# Fitting a nanobody to a bacterial CMD domain protein

A binder at this site has a mixed surface to deal with: acidic and basic side chains lie beside hydrophobic ones, on helices and a short loop. Covering the oily parts can be favorable, but any charge buried along the way needs a partner to replace the water it loses.

The target is a bacterial CMD domain protein: MIADIVDIAPGSELAGVIARRADIMALTQLTHDGALTPETPGGLDHAERAAFACRIARINDDEDFAAHFEAIMATAGASDTTARIADLRFTGGSDARLAALIRHVDLVARTPADATRRDIESLREAGVGEADIVRLSELIAFVSYQIRVAAGLRLLRGLS

The starting binder is a 117-residue nanobody: QVQLVESGGGLVQSGDSLRLSCTASGRSVDLLPMGWYRQAPGKRRELVADISLTGDTNYADSVKGRFTISRDNTKDTVYLQMNSLKPEDTAVYYCNALDIFTLQDYWGKGTQVTVSS

Here is the predicted structure of the unmutated complex.
Amino acid sequence: MIADIVDIAPGSELAGVIARRADIMALTQLTHDGALTPETPGGLDHAERAAFACRIARINDDEDFAAHFEAIMATAGASDTTARIADLRFTGGSDARLAALIRHVDLVARTPADATRRDIESLREAGVGEADIVRLSELIAFVSYQIRVAAGLRLLRGLS
Amino acid sequence: QVQLVESGGGLVQSGDSLRLSCTASGRSVDLLPMGWYRQAPGKRRELVADISLTGDTNYADSVKGRFTISRDNTKDTVYLQMNSLKPEDTAVYYCNALDIFTLQDYWGKGTQVTVSS
């Protein structure tokens, strides 16, 4: 729930604006659940998705979202290795698949305009199937978008 | 839905220059890396050059130093300047754009380049 993450006071004018768009908030929650905890995760399980989401939040210096995704990661039962994805110093160790996924998340989260076909081919060469490349891209897009929405809400909160 | 239209092909002599253009239209093309590919008769389609949105380029070894790819994002257009053309450069040249999020490829119809000796 983005209103909880951004700490919008109940009864405030901004809480009233958000409440008038309950339809959008419900769709946002469905999109969040589809991105983080889908019924059919493919090759990106719930723990990895949460760990990557936490990493993306930290790339964007958003510790409220990072804490949110850490909680999801813990609920998903992340292994010690999977949990290290959330640490920006970790680059995957000797696991070629994980290293390729981390490199791609960092590229797309920070400088997507630099990406080319060669970056997609690098994922394939590391054994990441095309469906999982798309799943990863959807996760990055969702998390990046939510962080931007939250930044906007914090600005509005500060003005009221 | 991106549409790509190539232009600038033709018949030239060995040593001549040509400039190909590819204009993208449709929905936003803001995040589409683009490139030029070519296919000679009986051969597989091969990369000639590609360019990221920010201008990072890559070239096939066979064209390095002779061909230059560039883009003008204000016109949604990618160019291939082809200098010192050789008969082995004869091919249909295709423009490509890739959506890195969906992995959707967009291809132009191609433009013929023929280099006579």

All structures and binding effects here come from computation, not experiment. Residues are numbered sequentially along each chain, not by an antibody scheme. Each step makes a substitution in the best design so far and is judged against it, beginning with the starting nanobody.

## CDR3 and CDR2 around the target's loop

Problem: What happens when I100G removes a side chain from the binder's CDR3?

Solution: It is predicted to impair binding. Ile100 rests against the target's Ala115, and with glycine no reliable pose emerges. Lost hydrophobic contact and a floppier loop are both plausible causes. Ile100 stays.

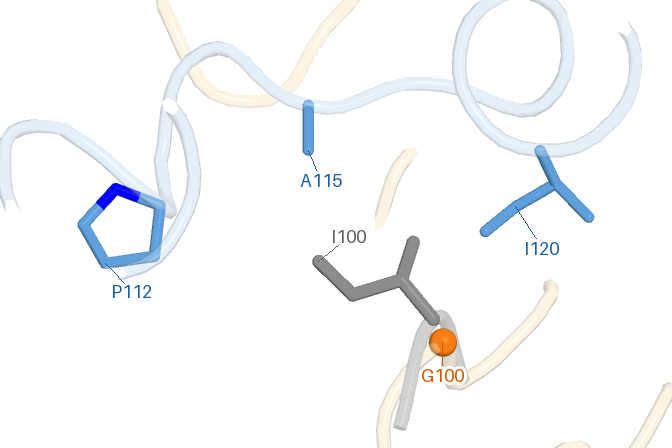
I100G overlaid on the earlier pose near Pro112, Ala115 and Ile120, with the old side chain gray, the new residue orange and target residues blue. Each close-up shows one of several predicted models, with close polar atoms joined by dashes; the text follows the consensus of the predictions, so the two can differ.

Problem: How does D105Y, an aromatic ring in place of a CDR3 acid, fare?

Solution: It underperforms badly in silico and is dropped. The binder's Asp105 forms a salt bridge with the target's Arg117. Tyrosine cannot supply that negative charge, which may be why the complex becomes uncertain.

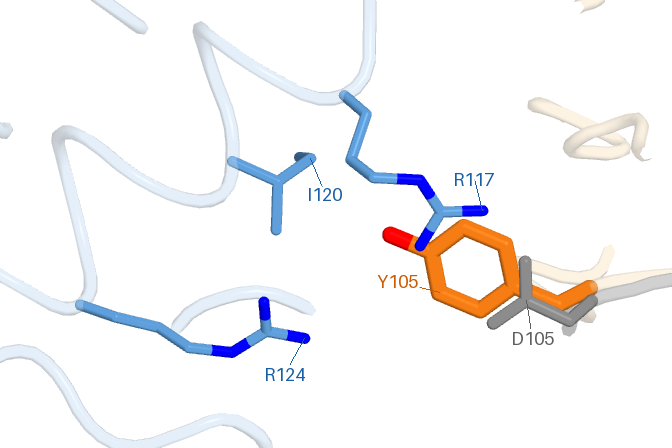
D105Y overlaid on the earlier pose, with the target's Arg117, Ile120 and Arg124.

Problem: What does S52L do in CDR2?

Solution: It is predicted to be very harmful. The binder's small Ser52 lies against the target's Asp114, and the leucine variant has no dependable placement. A bulky, oily group probably fits poorly beside that carboxylate, so serine remains.

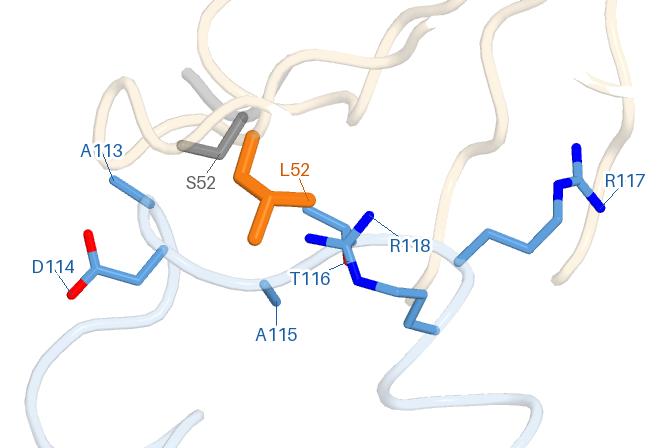
S52L overlaid on the earlier pose, with target residues Ala113 through Arg118.

Problem: And I100L, which moves a branch within the CDR3 side chain?

Solution: This underperforms in silico, so isoleucine is kept. Leu100 still touches the target's Ala115 and also reaches Thr116 and Ile120, while the binder's Phe101 trades the target's Val108 for Glu138. The wider contact does not explain the result. Together with the glycine variant, it suggests that isoleucine's particular shape matters.

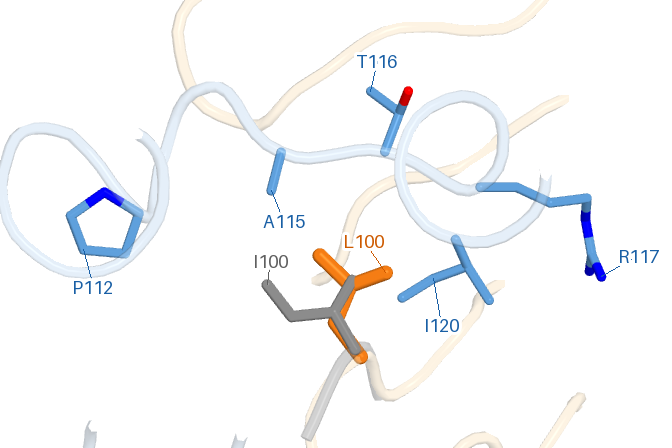
I100L with the target's Pro112, Ala115, Thr116, Arg117 and Ile120.

Problem: What comes of putting an acid into CDR2 with S52D?

Solution: Binding is predicted to be impaired, and the substitution is discarded. Asp52 touches the target's Ala113 and Asp114, bringing like charges together. The binder gains contacts from Tyr37 to Arg117 and Ile100 to Ile120, but loses hydrogen bonds from Thr54 to Asp114 and Asn96 to Arg117. Position 52 seems to need something both small and neutral.

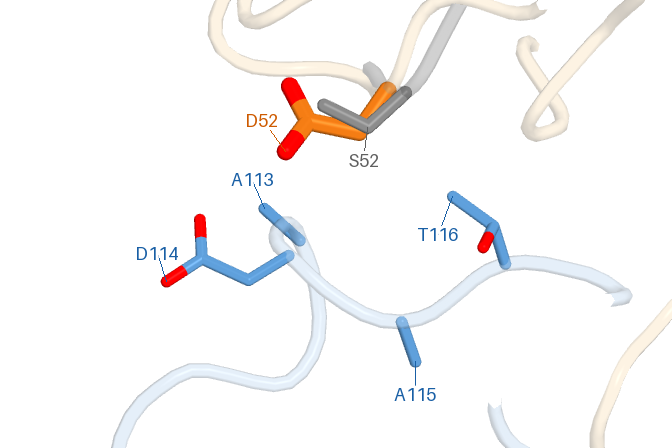
S52D with target residues Ala113 through Thr116.

## The target's arginine pair and helical face

Problem: How does the design respond to N96W at the base of CDR3?

Solution: It underperforms by a wide margin in silico. The binder's Asn96 hydrogen-bonds to the target's Arg117, and tryptophan leaves the pose unresolved. The large ring likely crowds the arginine while removing its hydrogen-bond acceptor. Asn96 is retained.

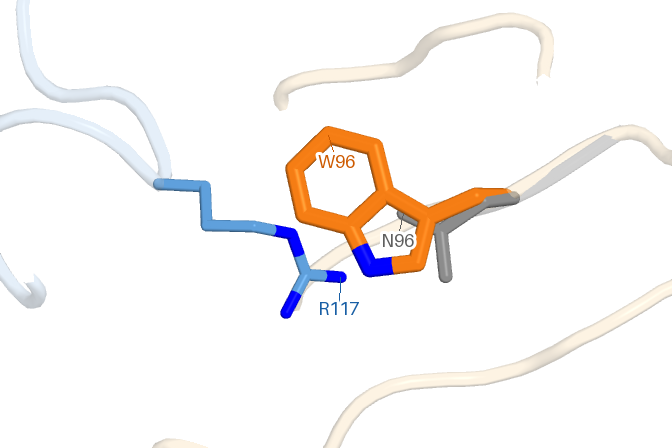
N96W overlaid on the earlier pose beside the target's Arg117.

Problem: What is the effect of T102E, a new negative charge in CDR3?

Solution: It is predicted to impair binding severely and is set aside. The binder's Thr102 only grazes the target's Val134, yet the glutamate variant cannot be placed with confidence. So faint a contact does not account for so large an effect.

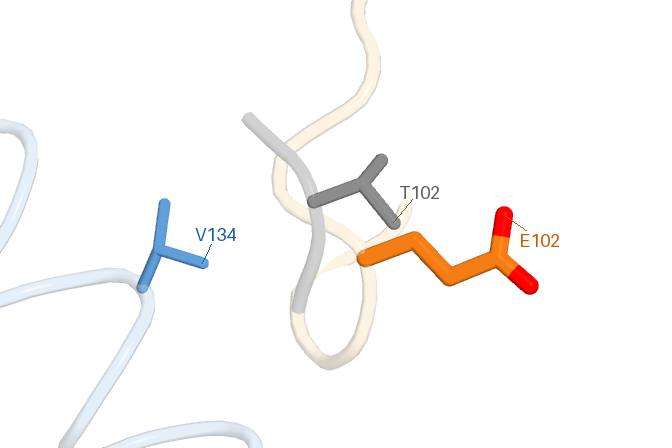
T102E with the target's Val134.

Problem: What follows from N58P in CDR2?

Solution: The substitution is predicted to be harmful, so Asn58 stays. The asparagine leans on the target's Arg118, whereas proline touches Thr116, and the salt bridge from the binder's Asp50 to Arg118 disappears. Ser52 gains a hydrogen bond to the target's Ala113 backbone and Ile100 reaches Ile120, but these apparently do not make up for disengaging the arginine.

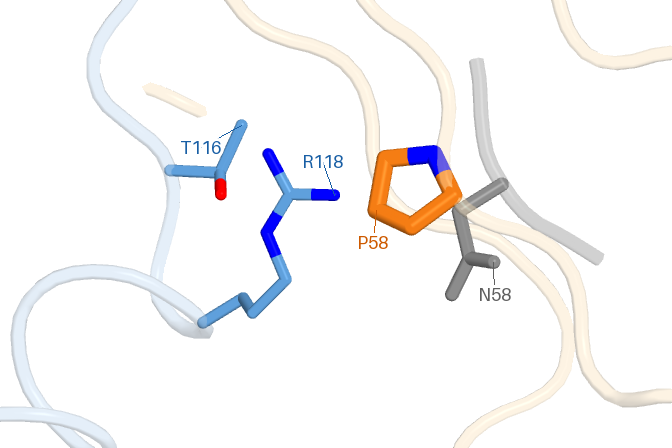
N58P with the target's Thr116 and Arg118.

Problem: Where does L103R, a positive charge in CDR3, leave the design?

Solution: Far behind in silico, and it goes no further. The binder's Leu103 nestles among the target's Ile120, Glu130, Ile133 and Val134, while arginine yields no trustworthy pose. Although Glu130 offers an opposite charge, this patch is mostly hydrophobic, and burying arginine there is probably costly.

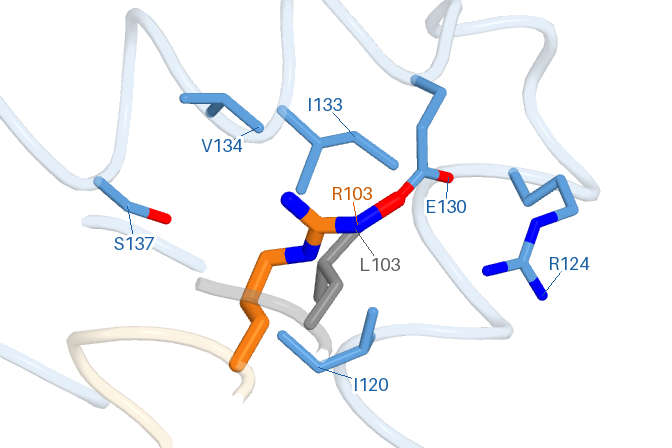
L103R with the target's Ile120, Arg124, Glu130, Ile133, Val134 and Ser137.

Problem: What about a hydrophobic side chain at binder position 102, with T102L?

Solution: This is predicted to be very harmful, and threonine remains. In place of Thr102's light touch on the target's Val134 there is no well-defined complex. Since both a charged and an oily replacement fare badly, threonine may help shape CDR3, although the contacts cannot show this.

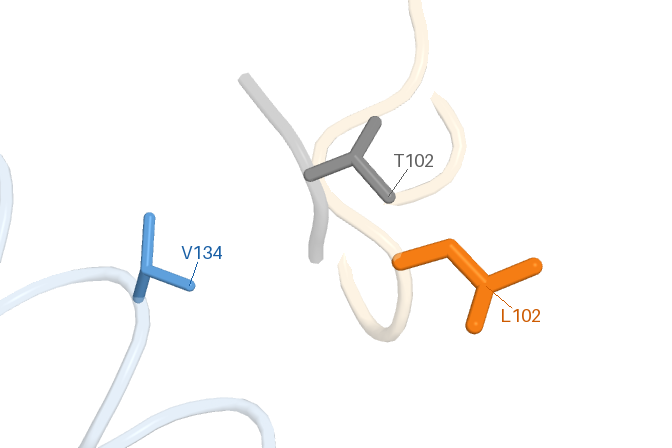
T102L with the target's Val134.

## The rim of the site and the surroundings of Arg117

Problem: What does trimming a methyl group from CDR2 with T54S do?

Solution: It is predicted to improve binding, and this variant becomes the best design so far. Like threonine, Ser54 touches the target's Ala113 and hydrogen-bonds to Asp114, but it also bonds to the Ala113 backbone through both its main chain and its side chain. Ser52 bonds to that backbone too, and Ile100 reaches the target's Ile120. Shedding the methyl may let CDR2 settle closer while keeping a hydroxyl.

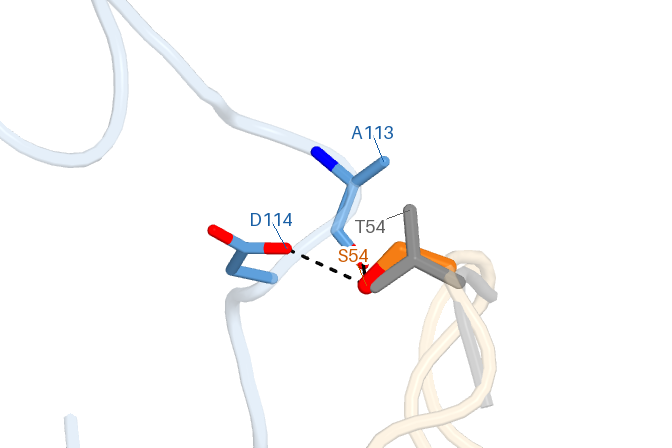
T54S with the target's Ala113 and Asp114.

Problem: How does L32I in CDR1 compare?

Solution: It is predicted to be harmless but no help. Neither leucine nor isoleucine at binder position 32 keeps a lasting contact with the target, consistent with the unchanged outcome. Leu32 is kept, along with Ser54.

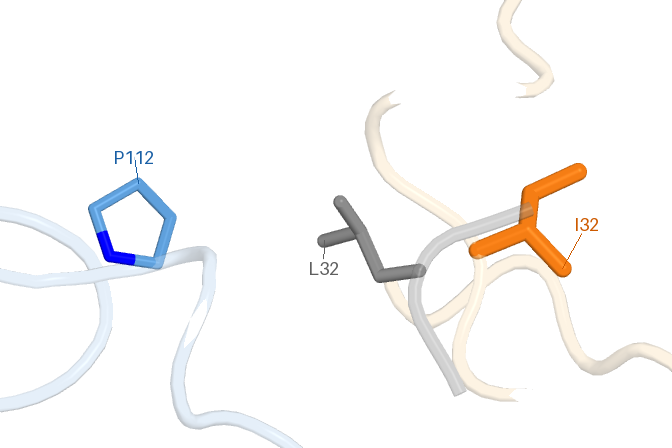
L32I with the target's Pro112.

Problem: What happens when F101M exchanges a CDR3 ring for a flexible chain?

Solution: It outperforms the best design so far in silico and is carried forward with T54S. Phe101 touches the target's Val108 and Ser137; Met101 keeps only Ser137, while the binder's Leu31 now meets the target's Pro112. The slimmer side chain may let the nanobody seat more comfortably, though the contacts alone do not settle this.

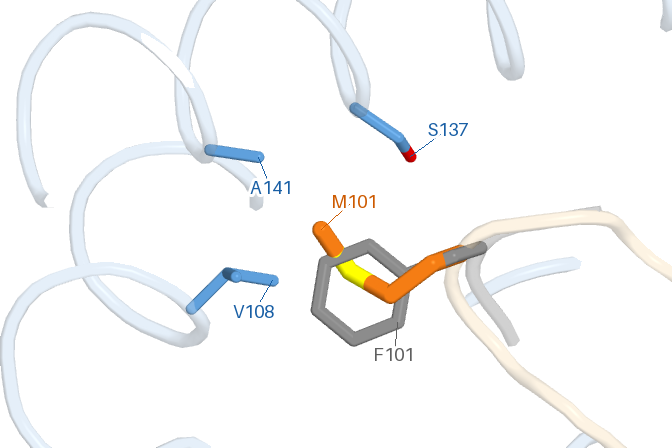
F101M with the target's Val108, Ser137 and Ala141.

Problem: What does the small, neutral replacement D105T bring to CDR3?

Solution: It is predicted to impair binding greatly and is not adopted. Threonine cannot reproduce Asp105's salt bridge to the target's Arg117, and no credible pose is found. As tyrosine has a similar effect, the missing charge is a likelier cause than bulk.

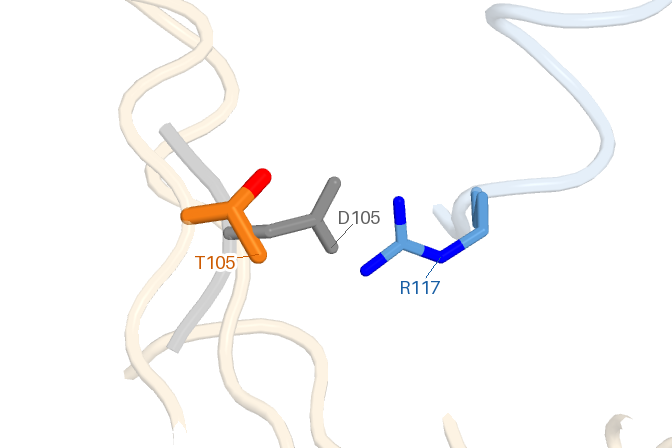
D105T with the target's Arg117.

Problem: How does P33L play out in CDR1?

Solution: It underperforms sharply in silico, so proline stays. The binder's Pro33 sits against the target's Ala115 and Thr116, whereas leucine leaves the binding mode unclear. The compact, rigid ring probably both fits this loop and steadies CDR1.

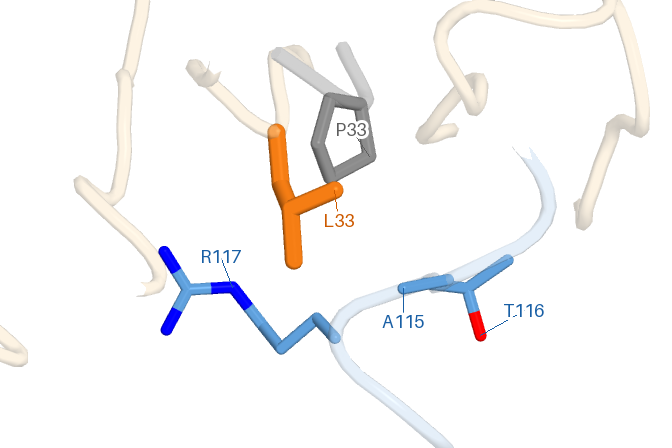
P33L with the target's Ala115, Thr116 and Arg117.

Problem: And D105E, which lengthens the CDR3 acid by one carbon?

Solution: It is predicted to be harmful, though less so than the neutral replacements, and Asp105 remains. Glu105 preserves the salt bridge to the target's Arg117, and the binder's Leu98 gains contact with Ile120. However, Asn96 loses its hydrogen bond to Arg117 and Leu31 leaves Pro112. The extra length may disturb the arrangement around the arginine.

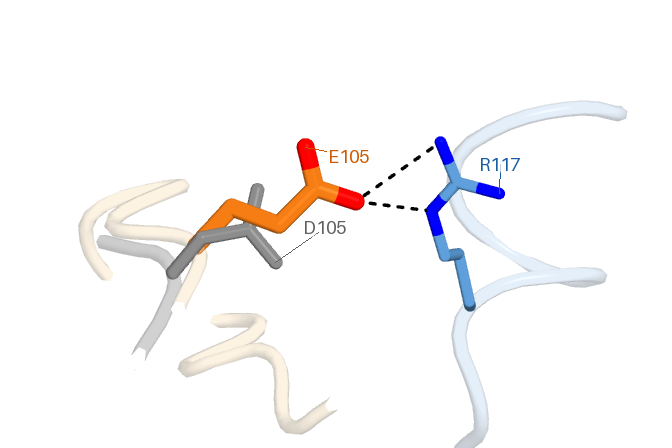
D105E with the target's Arg117.

## What this target wants

The best design overall carries T54S+F101M. It far outperforms the starting nanobody in silico, although its predicted interface is only moderately certain.

Its sequence is: QVQLVESGGGLVQSGDSLRLSCTASGRSVDLLPMGWYRQAPGKRRELVADISLSGDTNYADSVKGRFTISRDNTKDTVYLQMNSLKPEDTAVYYCNALDIMTLQDYWGKGTQVTVSS

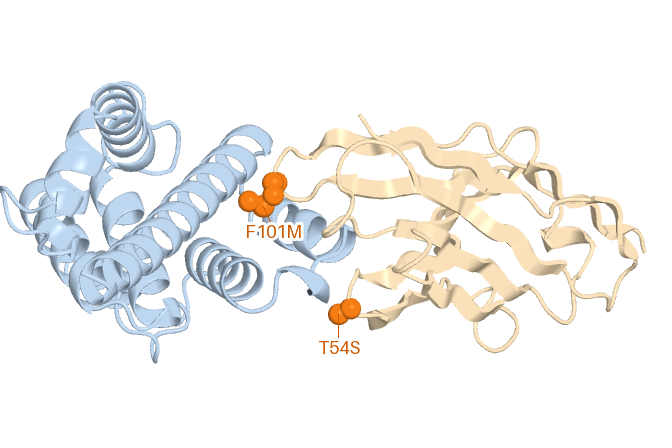
The whole final complex, with the target pale blue, the binder pale orange and the side chains that differ from the start as orange spheres.

The predictions favor a close polar fit around the target's arginines. Arg117 takes a short acid at binder position 105, with hydrogen bonds from Asn96 and the framework's Tyr37 and contact from Leu98. Arg118 pairs with the binder's Asp50, with Asn58 alongside. Next to the target's Ala113 and Asp114, small, neutral hydroxyl side chains are preferred at binder positions 52 and 54.

For nonpolar contact, the predictions favor Pro33 and Ile100 against the target's Ala115 and Thr116, Leu103 in the patch around Ile120, Ile133 and Val134, and flexible methionine at 101 beside Ser137. Thr102 is worth keeping despite its minimal contact.

They argue against bulk at binder positions 33, 52 and 96, added negative charge beside the target's Asp114, arginine in the hydrophobic patch, proline at 58, and neutralizing or lengthening the acid that meets Arg117.